The target is Glyoxalase from Phaeodactylibacter, possibly one domain of the full protein, and the binder is a minibinder of 65 residues.

Target sequence: MTDDQKISIRPEVLTKDIESTPAEHFQNATLRPVLKLQNELLQAVFLHMMDKRKVSFRQQSPQDQAAQIKHSLSKDKRLRFQLLGVVIGQFTTAEYTEFLALEQEAVRRIFTMMAQRLKDGLIKTT

Starting binder sequence: SNDTPEELRIYSAFGHAMYNPDLLSDPRLLEAFQKTLKALNDDSVSEEKFFALGAEFLKIYEEVN

Backbone model:
């Protein structure tokens, strides 16, 4: 898939801030659209890993589900490996270069945003 | 937040190659990628062994760019 094709399939995301640090710009211009695009795949990867780990995620309370997401995204290195690949794989060449310049900060932002999306998508609100 | 710099470099290179398969045209790189991917999906492989395979992939990845 070409860089133009990668951009063309992304959902629209409204940005609020025109004056931002390099990391904030990357978050708004790249991470928000890519995480939104990959939302359902990220959920599927997470749930598959819960099955592999023999975690009865769907039977957990909402509080335990939130704790499980936080724990797994911080401690399960193989899950982190897979989830990060789903996100990075959608970057254009220019975005990958920008990511490498930020690397540790960008990864921290990716997982913070991902944790919130998984909570919103997988945890019952009632 | 618990990733070492080496682990982050491995994650970054592997993720980039996973969704951009043209990067895997070198046979040595493809073989190292496949070994790491197989280990990723094999629960019997220790975390230490997994990252050793990932490090070998990263070494070749950086050689061929």
């Amino acid at each position: 898939m070409t860089d133009d094709q990668k951009i063309s399939i992304r959902p629209e995301v409204l940005t609020k801030d025109i004056e931002s640090t390099p990391a904030e710009h990357f978050q708004n211009a790249t991470l928000r659209p890519v995480l939104k695009l990959q939302n359902e795949l990220l959920q599927a990867v997470f749930l598959h890993m819960m099955d592999k780990r023999k975690v009865s995620f769907r039977q957990q309370s909402p509080q335990d589900q939130a704790a499980q997401i936080k724990h797994s995204l911080s401690k399960d290195k193989r899950l982190r490996f897979q989830l990060l690949g789903v996100v990075i794989g959608q970057f254009t060449t220019a975005e990958y270069t920008e990511f490498l310049a930020l690397e540790q900060e960008a990864v921290r932002r990716i997982f913070t945003m991902m944790a919130q999306r998984l909570k919103d998508g997988l945890i019952k609100t009632t | 937040s618990n990733d070492t710099p080496e682990e982050l470099r491995i994650y970054s290179a592997f993720g980039h190659a996973m969704y951009n398969p043209d990067l895997l045209s070198d046979p040595r790189l493809l073989e190292a990628f496949q070994k790491t991917l197989k280990a990723l999906n094999d629960d019997s492989v220790s975390e230490e062994k997994f990252f050793a395979l990932g490090a070998e992939f990263l070494k070749i990845y950086e050689e061929v760019n």

Both the structures and the changes in binding described here come from a computational model that judges predicted interfaces; none of it has been measured.

The first mutant is D42E, a swap in the loop between helices 3 and 4 of the binder, and it is expected to make no real difference. D42 holds the target's R78 through a backbone H-bond, and E42 keeps that same bond. The swap preserves the negative charge and adds only a little length, which probably explains the flat result. The best design so far remains the starting one.

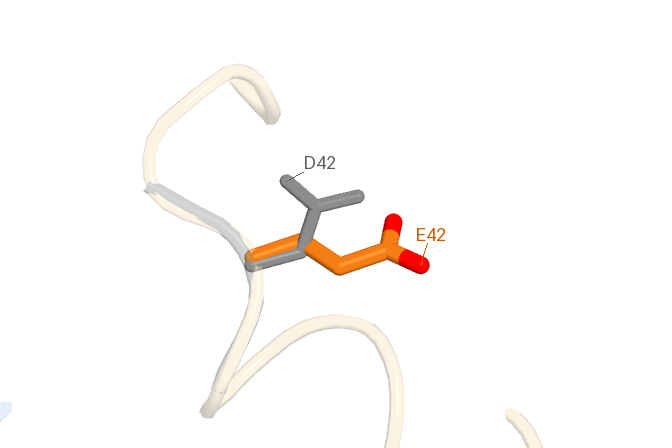
Close-up of D42E, with the old side chain in gray and the new one in orange; no target residue is close enough to be drawn, though any would be blue. Here and below, any dashes link polar atoms that lie close in one sampled model; the discussion ignores those that don't recur across predictions.

Next comes A13K, on helix 1 of the binder, and it too is expected to leave binding about where it was. A13 only grazes the target's Y96, whereas K13 makes a backbone H-bond to it. Nearby, the binder's S12 now rests against F99, but N2 loses its backbone H-bond to K77. The lysine's charge finds no acidic partner here, so the long side chain probably adds little. The starting design still stands.

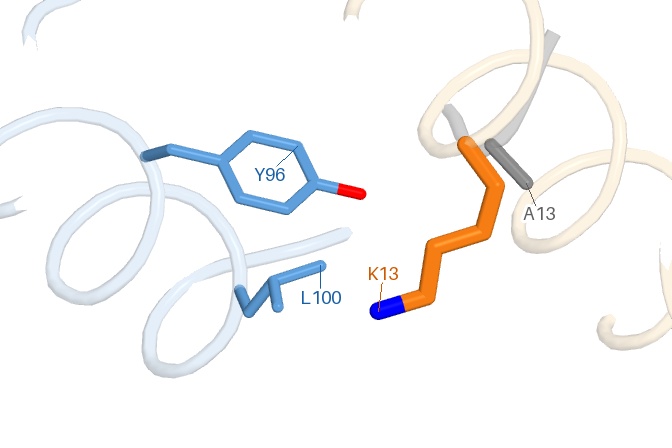
Close-up of A13K beside the target's Y96 and L100.

The H16Y/N20H mutant changes the later part of helix 1 and the loop just after it, and it is expected to help. H16 lies against the target's Y96; Y16 covers both Y96 and I88. H20 keeps the H-bond to K6 that N20 makes, while the binder's Y19 gives up its contact with G85. The larger aromatic ring probably suits the greasy surface of I88 and Y96, but the two swaps arrive together and can't yet be separated. This pair becomes the best design so far.

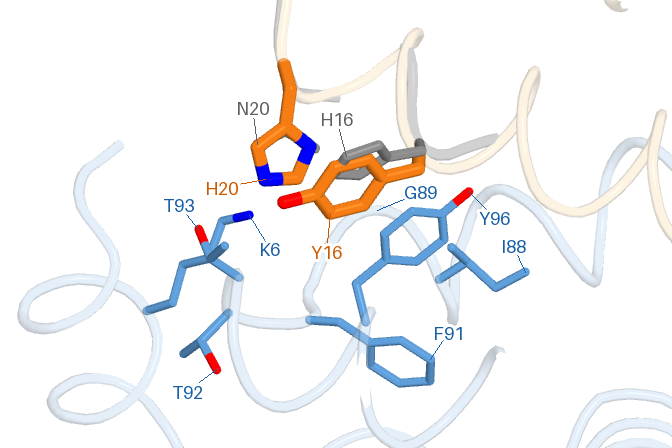
Close-up of H16Y and N20H, with the target's K6, I88, G89, F91, T92, T93 and Y96.

N2D/E7Q/I10M/D22E spreads four swaps from the N-terminal loop to helix 2, and the combination is expected to be neutral. D2 gains salt bridges with the target's K75 and K77, where N2 has only loose contact. E7 starts with a salt bridge to K77, and the uncharged Q7 loses it. M10 still covers F81 as I10 does, and position 22 has no steady target contact either way. One plausible reading is that the charge gained at position 2 offsets the charge lost at position 7. None of the four is carried forward.

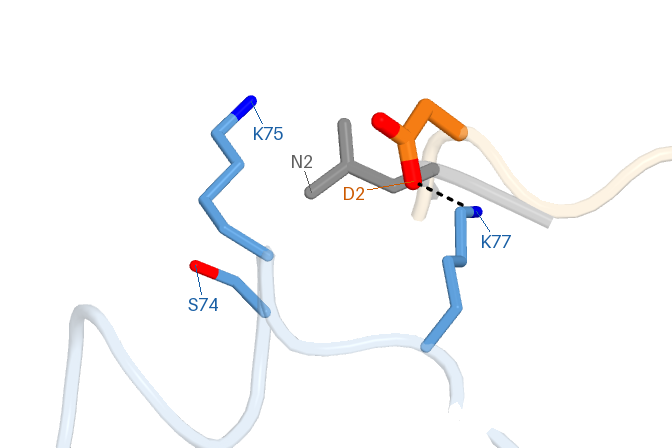
Close-up of N2D, with the target's S74, K75 and K77.

H20N returns the loop after helix 1 to asparagine while keeping Y16, and it is expected to help. H20 bonds to the target's K6; N20 bonds to K6 and also to the backbone of G89. Around it, the binder's R9 and A13 gain backbone H-bonds to E103 and Y96, and Y16 now reaches F91. The small, polar amide probably fits this spot better than the imidazole ring. The design now differs from the start only by H16Y, so the tyrosine accounts for the gain over the start. It is the new best design so far.

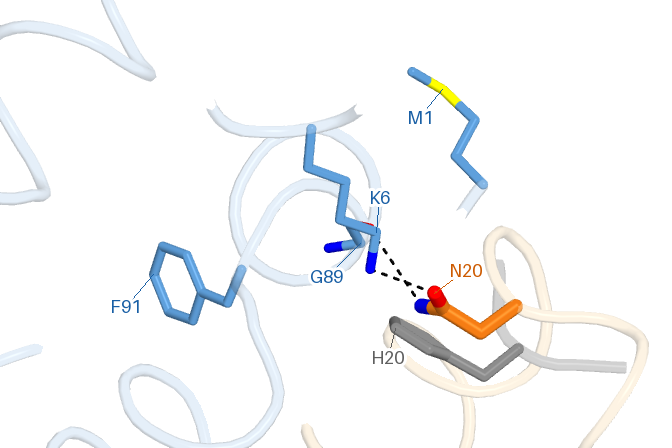
Close-up of H20N, with the target's M1, K6, G89 and F91.

P5I/R9I/N20I/Y61D puts three isoleucines along helix 1 and its following loop, plus an aspartate on helix 4, and it is expected to hurt badly. The model no longer settles on a reliable way of docking the binder, so there are no new contacts worth reading. What is at stake is clearer: R9's backbone H-bond to the target's E103, and N20's bonds to K6 and the G89 backbone. Isoleucine's side chain can't make H-bonds like those of N20, which may contribute, but the blame can't be divided among four swaps. The best design so far is unchanged.

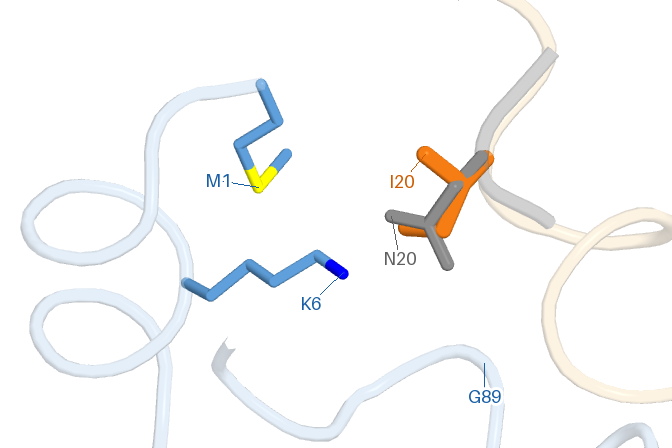
Close-up of N20I, with the target's M1, K6 and G89.

D22E, on helix 2, is tried alone, and it is expected to change nothing of note. Neither D22 nor E22 has a steady contact with the target. Both are acidic, and with no partner across the interface the extra length probably has nothing to act on. D22 stays.

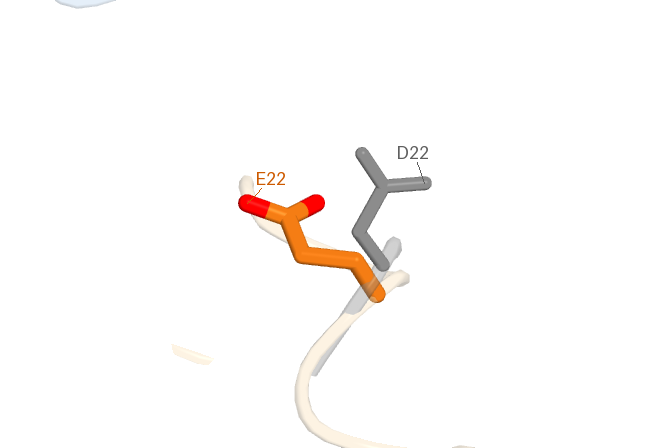
Close-up of D22E; no target residue is close enough to be drawn.

Y16F removes just the hydroxyl from the helix 1 tyrosine, and it is expected to hurt. Y16 touches the target's I88, F91 and Y96, while F16 keeps I88 and Y96 but loses F91. Backbone H-bonds from the binder's R9 to E103 and from S12 to Y96 disappear as well. The ring alone is evidently not enough in the model, so the polar hydroxyl probably matters, although no direct H-bond from it is seen in the best design so far. That design keeps Y16.

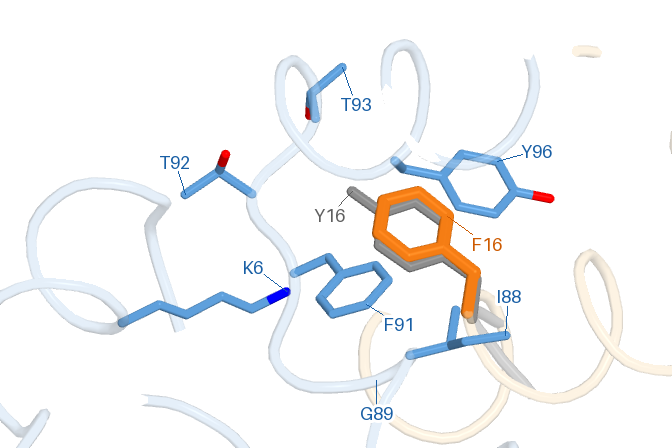
Close-up of Y16F, with the target's K6, I88, G89, F91, T92, T93 and Y96.

Y11A shrinks a large aromatic residue on helix 1 to a methyl group, and it is expected to help. Y11 covers the target's F81 and L84; A11 touches only F81. The rest of the interface shifts both ways. The binder's A39 gains a backbone H-bond to R78, E47 a salt bridge with K77, and F50 a contact with R78, while D3 loses its salt bridge with K77, L8 its contact with E103, and R9 its backbone H-bond to E103. The smaller side chain may let its neighbors settle better, but the contacts alone don't prove it. A11 is carried forward in the new best design so far.

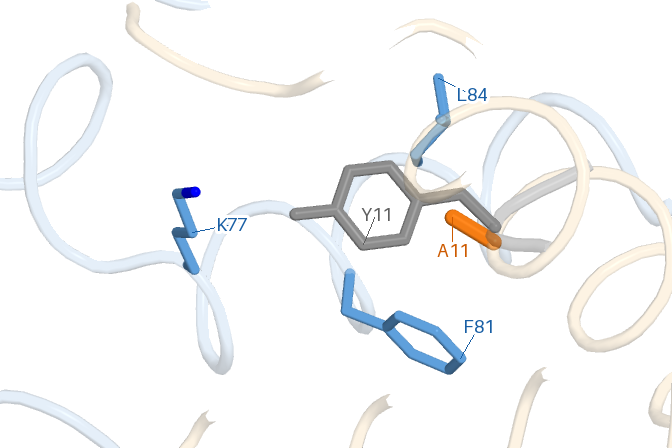
Close-up of Y11A, with the target's K77, F81 and L84.

N41Q lengthens an amide at the end of helix 3, and it is expected to have almost no effect. N41 sits loosely near the target's K52 and Q82, and Q41 makes a backbone H-bond to K52. Since the side chain keeps its polar, uncharged character, a small effect is reasonable. N41 stays in the best design so far.

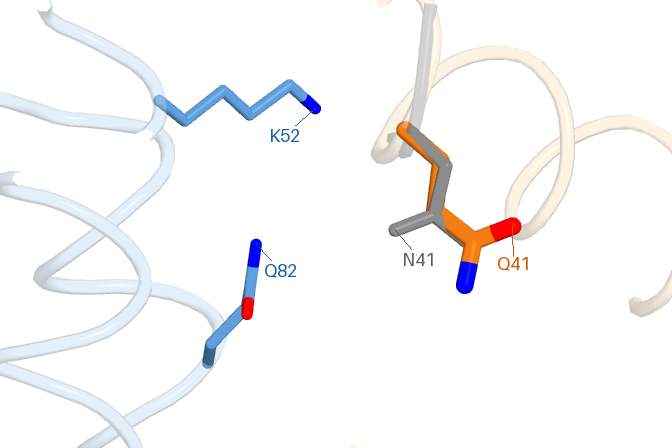
Close-up of N41Q, with the target's K52 and Q82.

L8I exchanges one branched aliphatic residue for another on helix 1, and it is expected to be neutral. Both L8 and I8 cover the target's Q104 and V107. Elsewhere, the binder's R9 gains a salt bridge with E103 and S1 loses its H-bond to R80. The two side chains are equally greasy and alike in size, which probably explains the tie. L8 is retained.

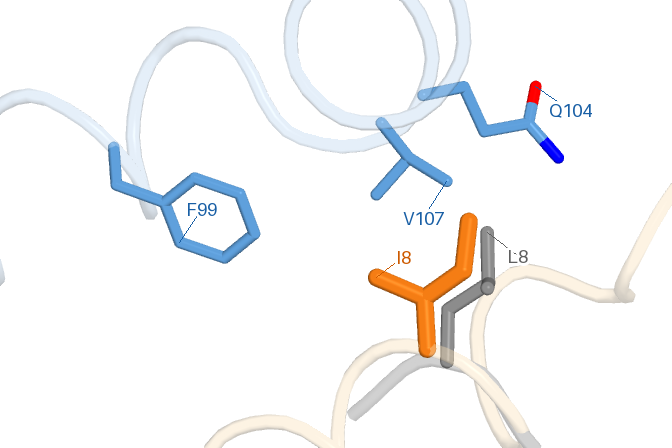
Close-up of L8I, with the target's F99, Q104 and V107.

E7D/R9N/Y16W/D42G combines three swaps on helix 1 with one in the loop before helix 4, and it is expected to hurt badly. D7 keeps the salt bridge to the target's K77 but loses the packing E7 has there. W16 touches more than Y16 does, adding T92 and T93 to I88, F91 and Y96, and G42 keeps the backbone H-bond to R78. Against that, the binder's A13 loses its backbone H-bond to Y96, N20 its bond to the G89 backbone, and D43 its salt bridge with R53. Tryptophan's bulk may disturb its neighbors, but no single swap can be blamed. The best design so far stands.

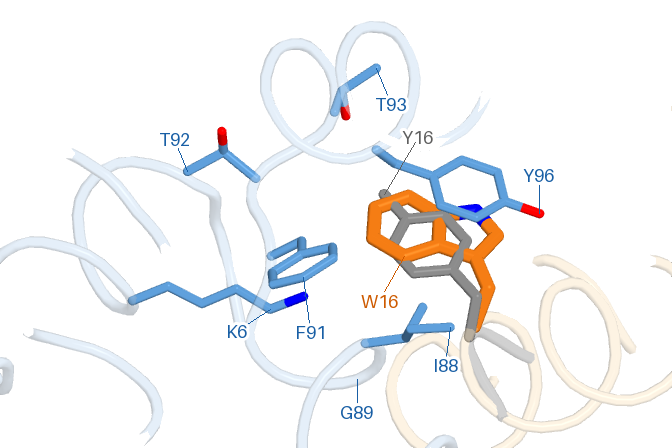
Close-up of Y16W, with the target's K6, I88, G89, F91, T92, T93 and Y96.

S12R/A13F/Y16F/Y19V alters four positions along helix 1, and it is expected to hurt severely. Once more the model finds no dependable placement for the binder. Before the change, S12 lies near the target's L84, I88, Y96 and F99, A13 makes a backbone H-bond to Y96, Y16 touches I88, F91 and Y96, and Y19 covers G85, V86 and G89. Putting a large, charged arginine among mostly greasy residues is a likely problem, and Y16F is already expected to hurt by itself, but their shares can't be separated. Nothing is carried forward.

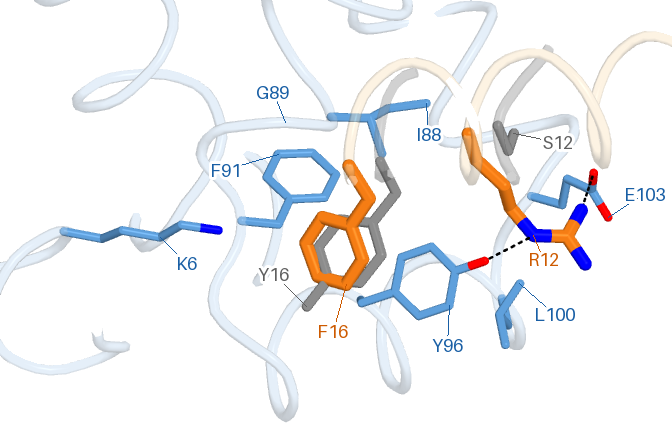
Close-up of Y16F and S12R, with the target's K6, I88, G89, F91, Y96, L100 and E103.

N2D/E7Q/M18K/E47D makes changes in the N-terminal loop, at two places on helix 1 and on helix 4, and it is expected to help. D2 touches the target's K77 as lightly as N2 does. Q7 replaces E7's salt bridge to K77 with an H-bond, and D47 forms a salt bridge with R78 where E47 pairs with K77. Position 18 has no steady target contact before or after. The binder's D3 regains a salt bridge with K77 and L40 gains a backbone H-bond to R78, while Y19 loses V86. Acidic groups remain well matched to this basic patch, but the credit belongs to the set. All four swaps enter the new best design so far.

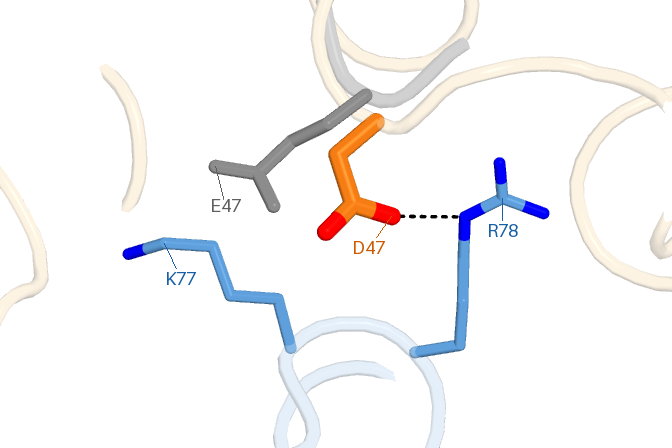
Close-up of E47D, with the target's K77 and R78.

A13Y/Y16W places two bulky aromatics on helix 1, and it is expected to hurt. Y13 moves from light contact with the target's Y96 to packing against L100, and W16 adds T92 and T93 to Y16's contacts. The price is paid nearby: the binder's Y19 loses G85, and N20 loses its bonds to both K6 and the G89 backbone. The added bulk probably costs more than its extra surface brings, though the pair leaves each share unknown. A13 and Y16 remain.

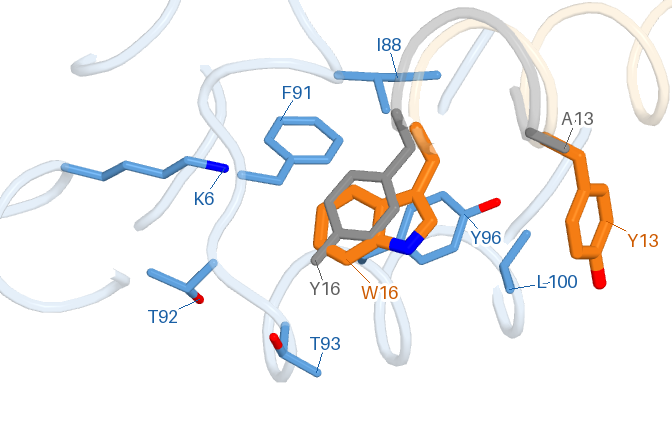
Close-up of Y16W and A13Y, with the target's K6, I88, F91, T92, T93, Y96 and L100.

N20Q/F50L pairs a swap in the loop after helix 1 with one on helix 4, and it is expected to come out even. Q20 loses N20's bonds to the target's K6 and the G89 backbone, keeping only light contacts. L50 still covers F81 but no longer R78. The binder's D3 and D43 lose salt bridges with K77 and R53, and Y19 loses G85; in return, Y16 gains an H-bond to T93 and D43 packs against K52. So many losses would suggest a worse result, and the contacts don't explain the tie. N20 and F50 stay.

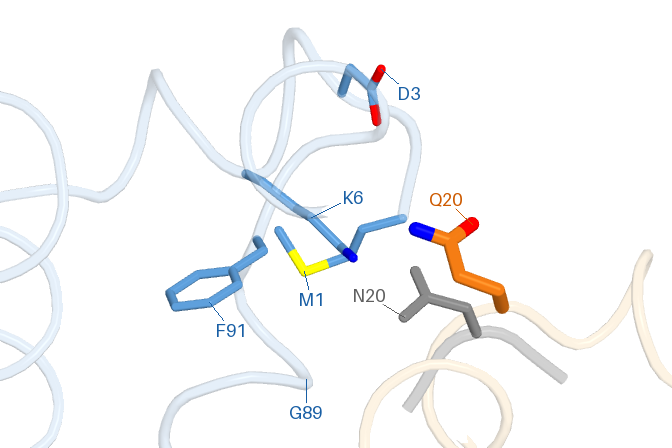
Close-up of N20Q, with the target's M1, D3, K6, G89 and F91.

The overall best is therefore the N2D/E7Q/M18K/E47D mutant, which also carries H16Y and Y11A from earlier. It is expected to bind far better than the starting design, and its predicted interface is confident.

Final binder sequence: SDDTPEQLRIASAFGYAKYNPDLLSDPRLLEAFQKTLKALNDDSVSDEKFFALGAEFLKIYEEVN

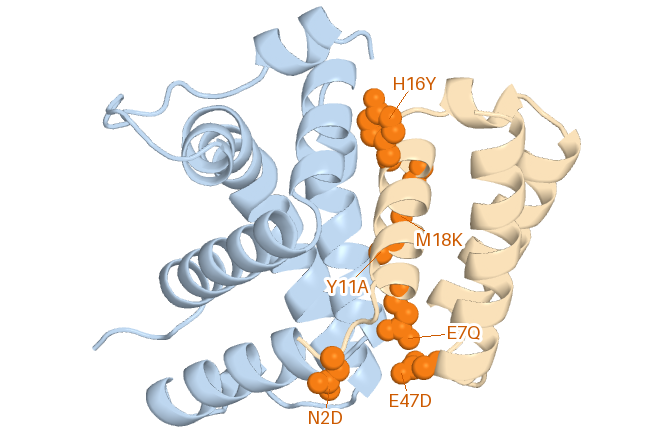
The whole final complex, with the target in pale blue, the binder in pale orange and the side chains that differ from the start as orange spheres.

What the predictions favor, then, is a binder whose helix 1 presents a tyrosine at position 16 to the target's I88, F91 and Y96. Phenylalanine there is expected to hurt, and tryptophan appears only in combinations that do worse, despite touching more. Position 20 favors a small polar side chain: asparagine does better than histidine, glutamine is tolerated alongside F50L, and isoleucine appears only in a failed set. Position 11 favors alanine over tyrosine, so more contact is not always better.

Around F81, the predictions favor greasy side chains at positions 10, 14, 50 and 51, with L8 or I8 covering Q104 and V107. The target's basic patch, K52, R53, K77, R78 and R80, calls for acids at positions 3, 43 and 47. Position 7 can be glutamate or glutamine, at least in the sets tried, and the backbone around positions 39 to 46 should stay free to bond with R78 and K52. Positions 22 and 41 matter little in the conservative swaps tried. The main things to avoid are a greasy residue in place of N20, and bulk or charge crowded in at positions 12 and 13; both warnings rest on combined swaps, and A13K alone is neutral, so they remain tentative.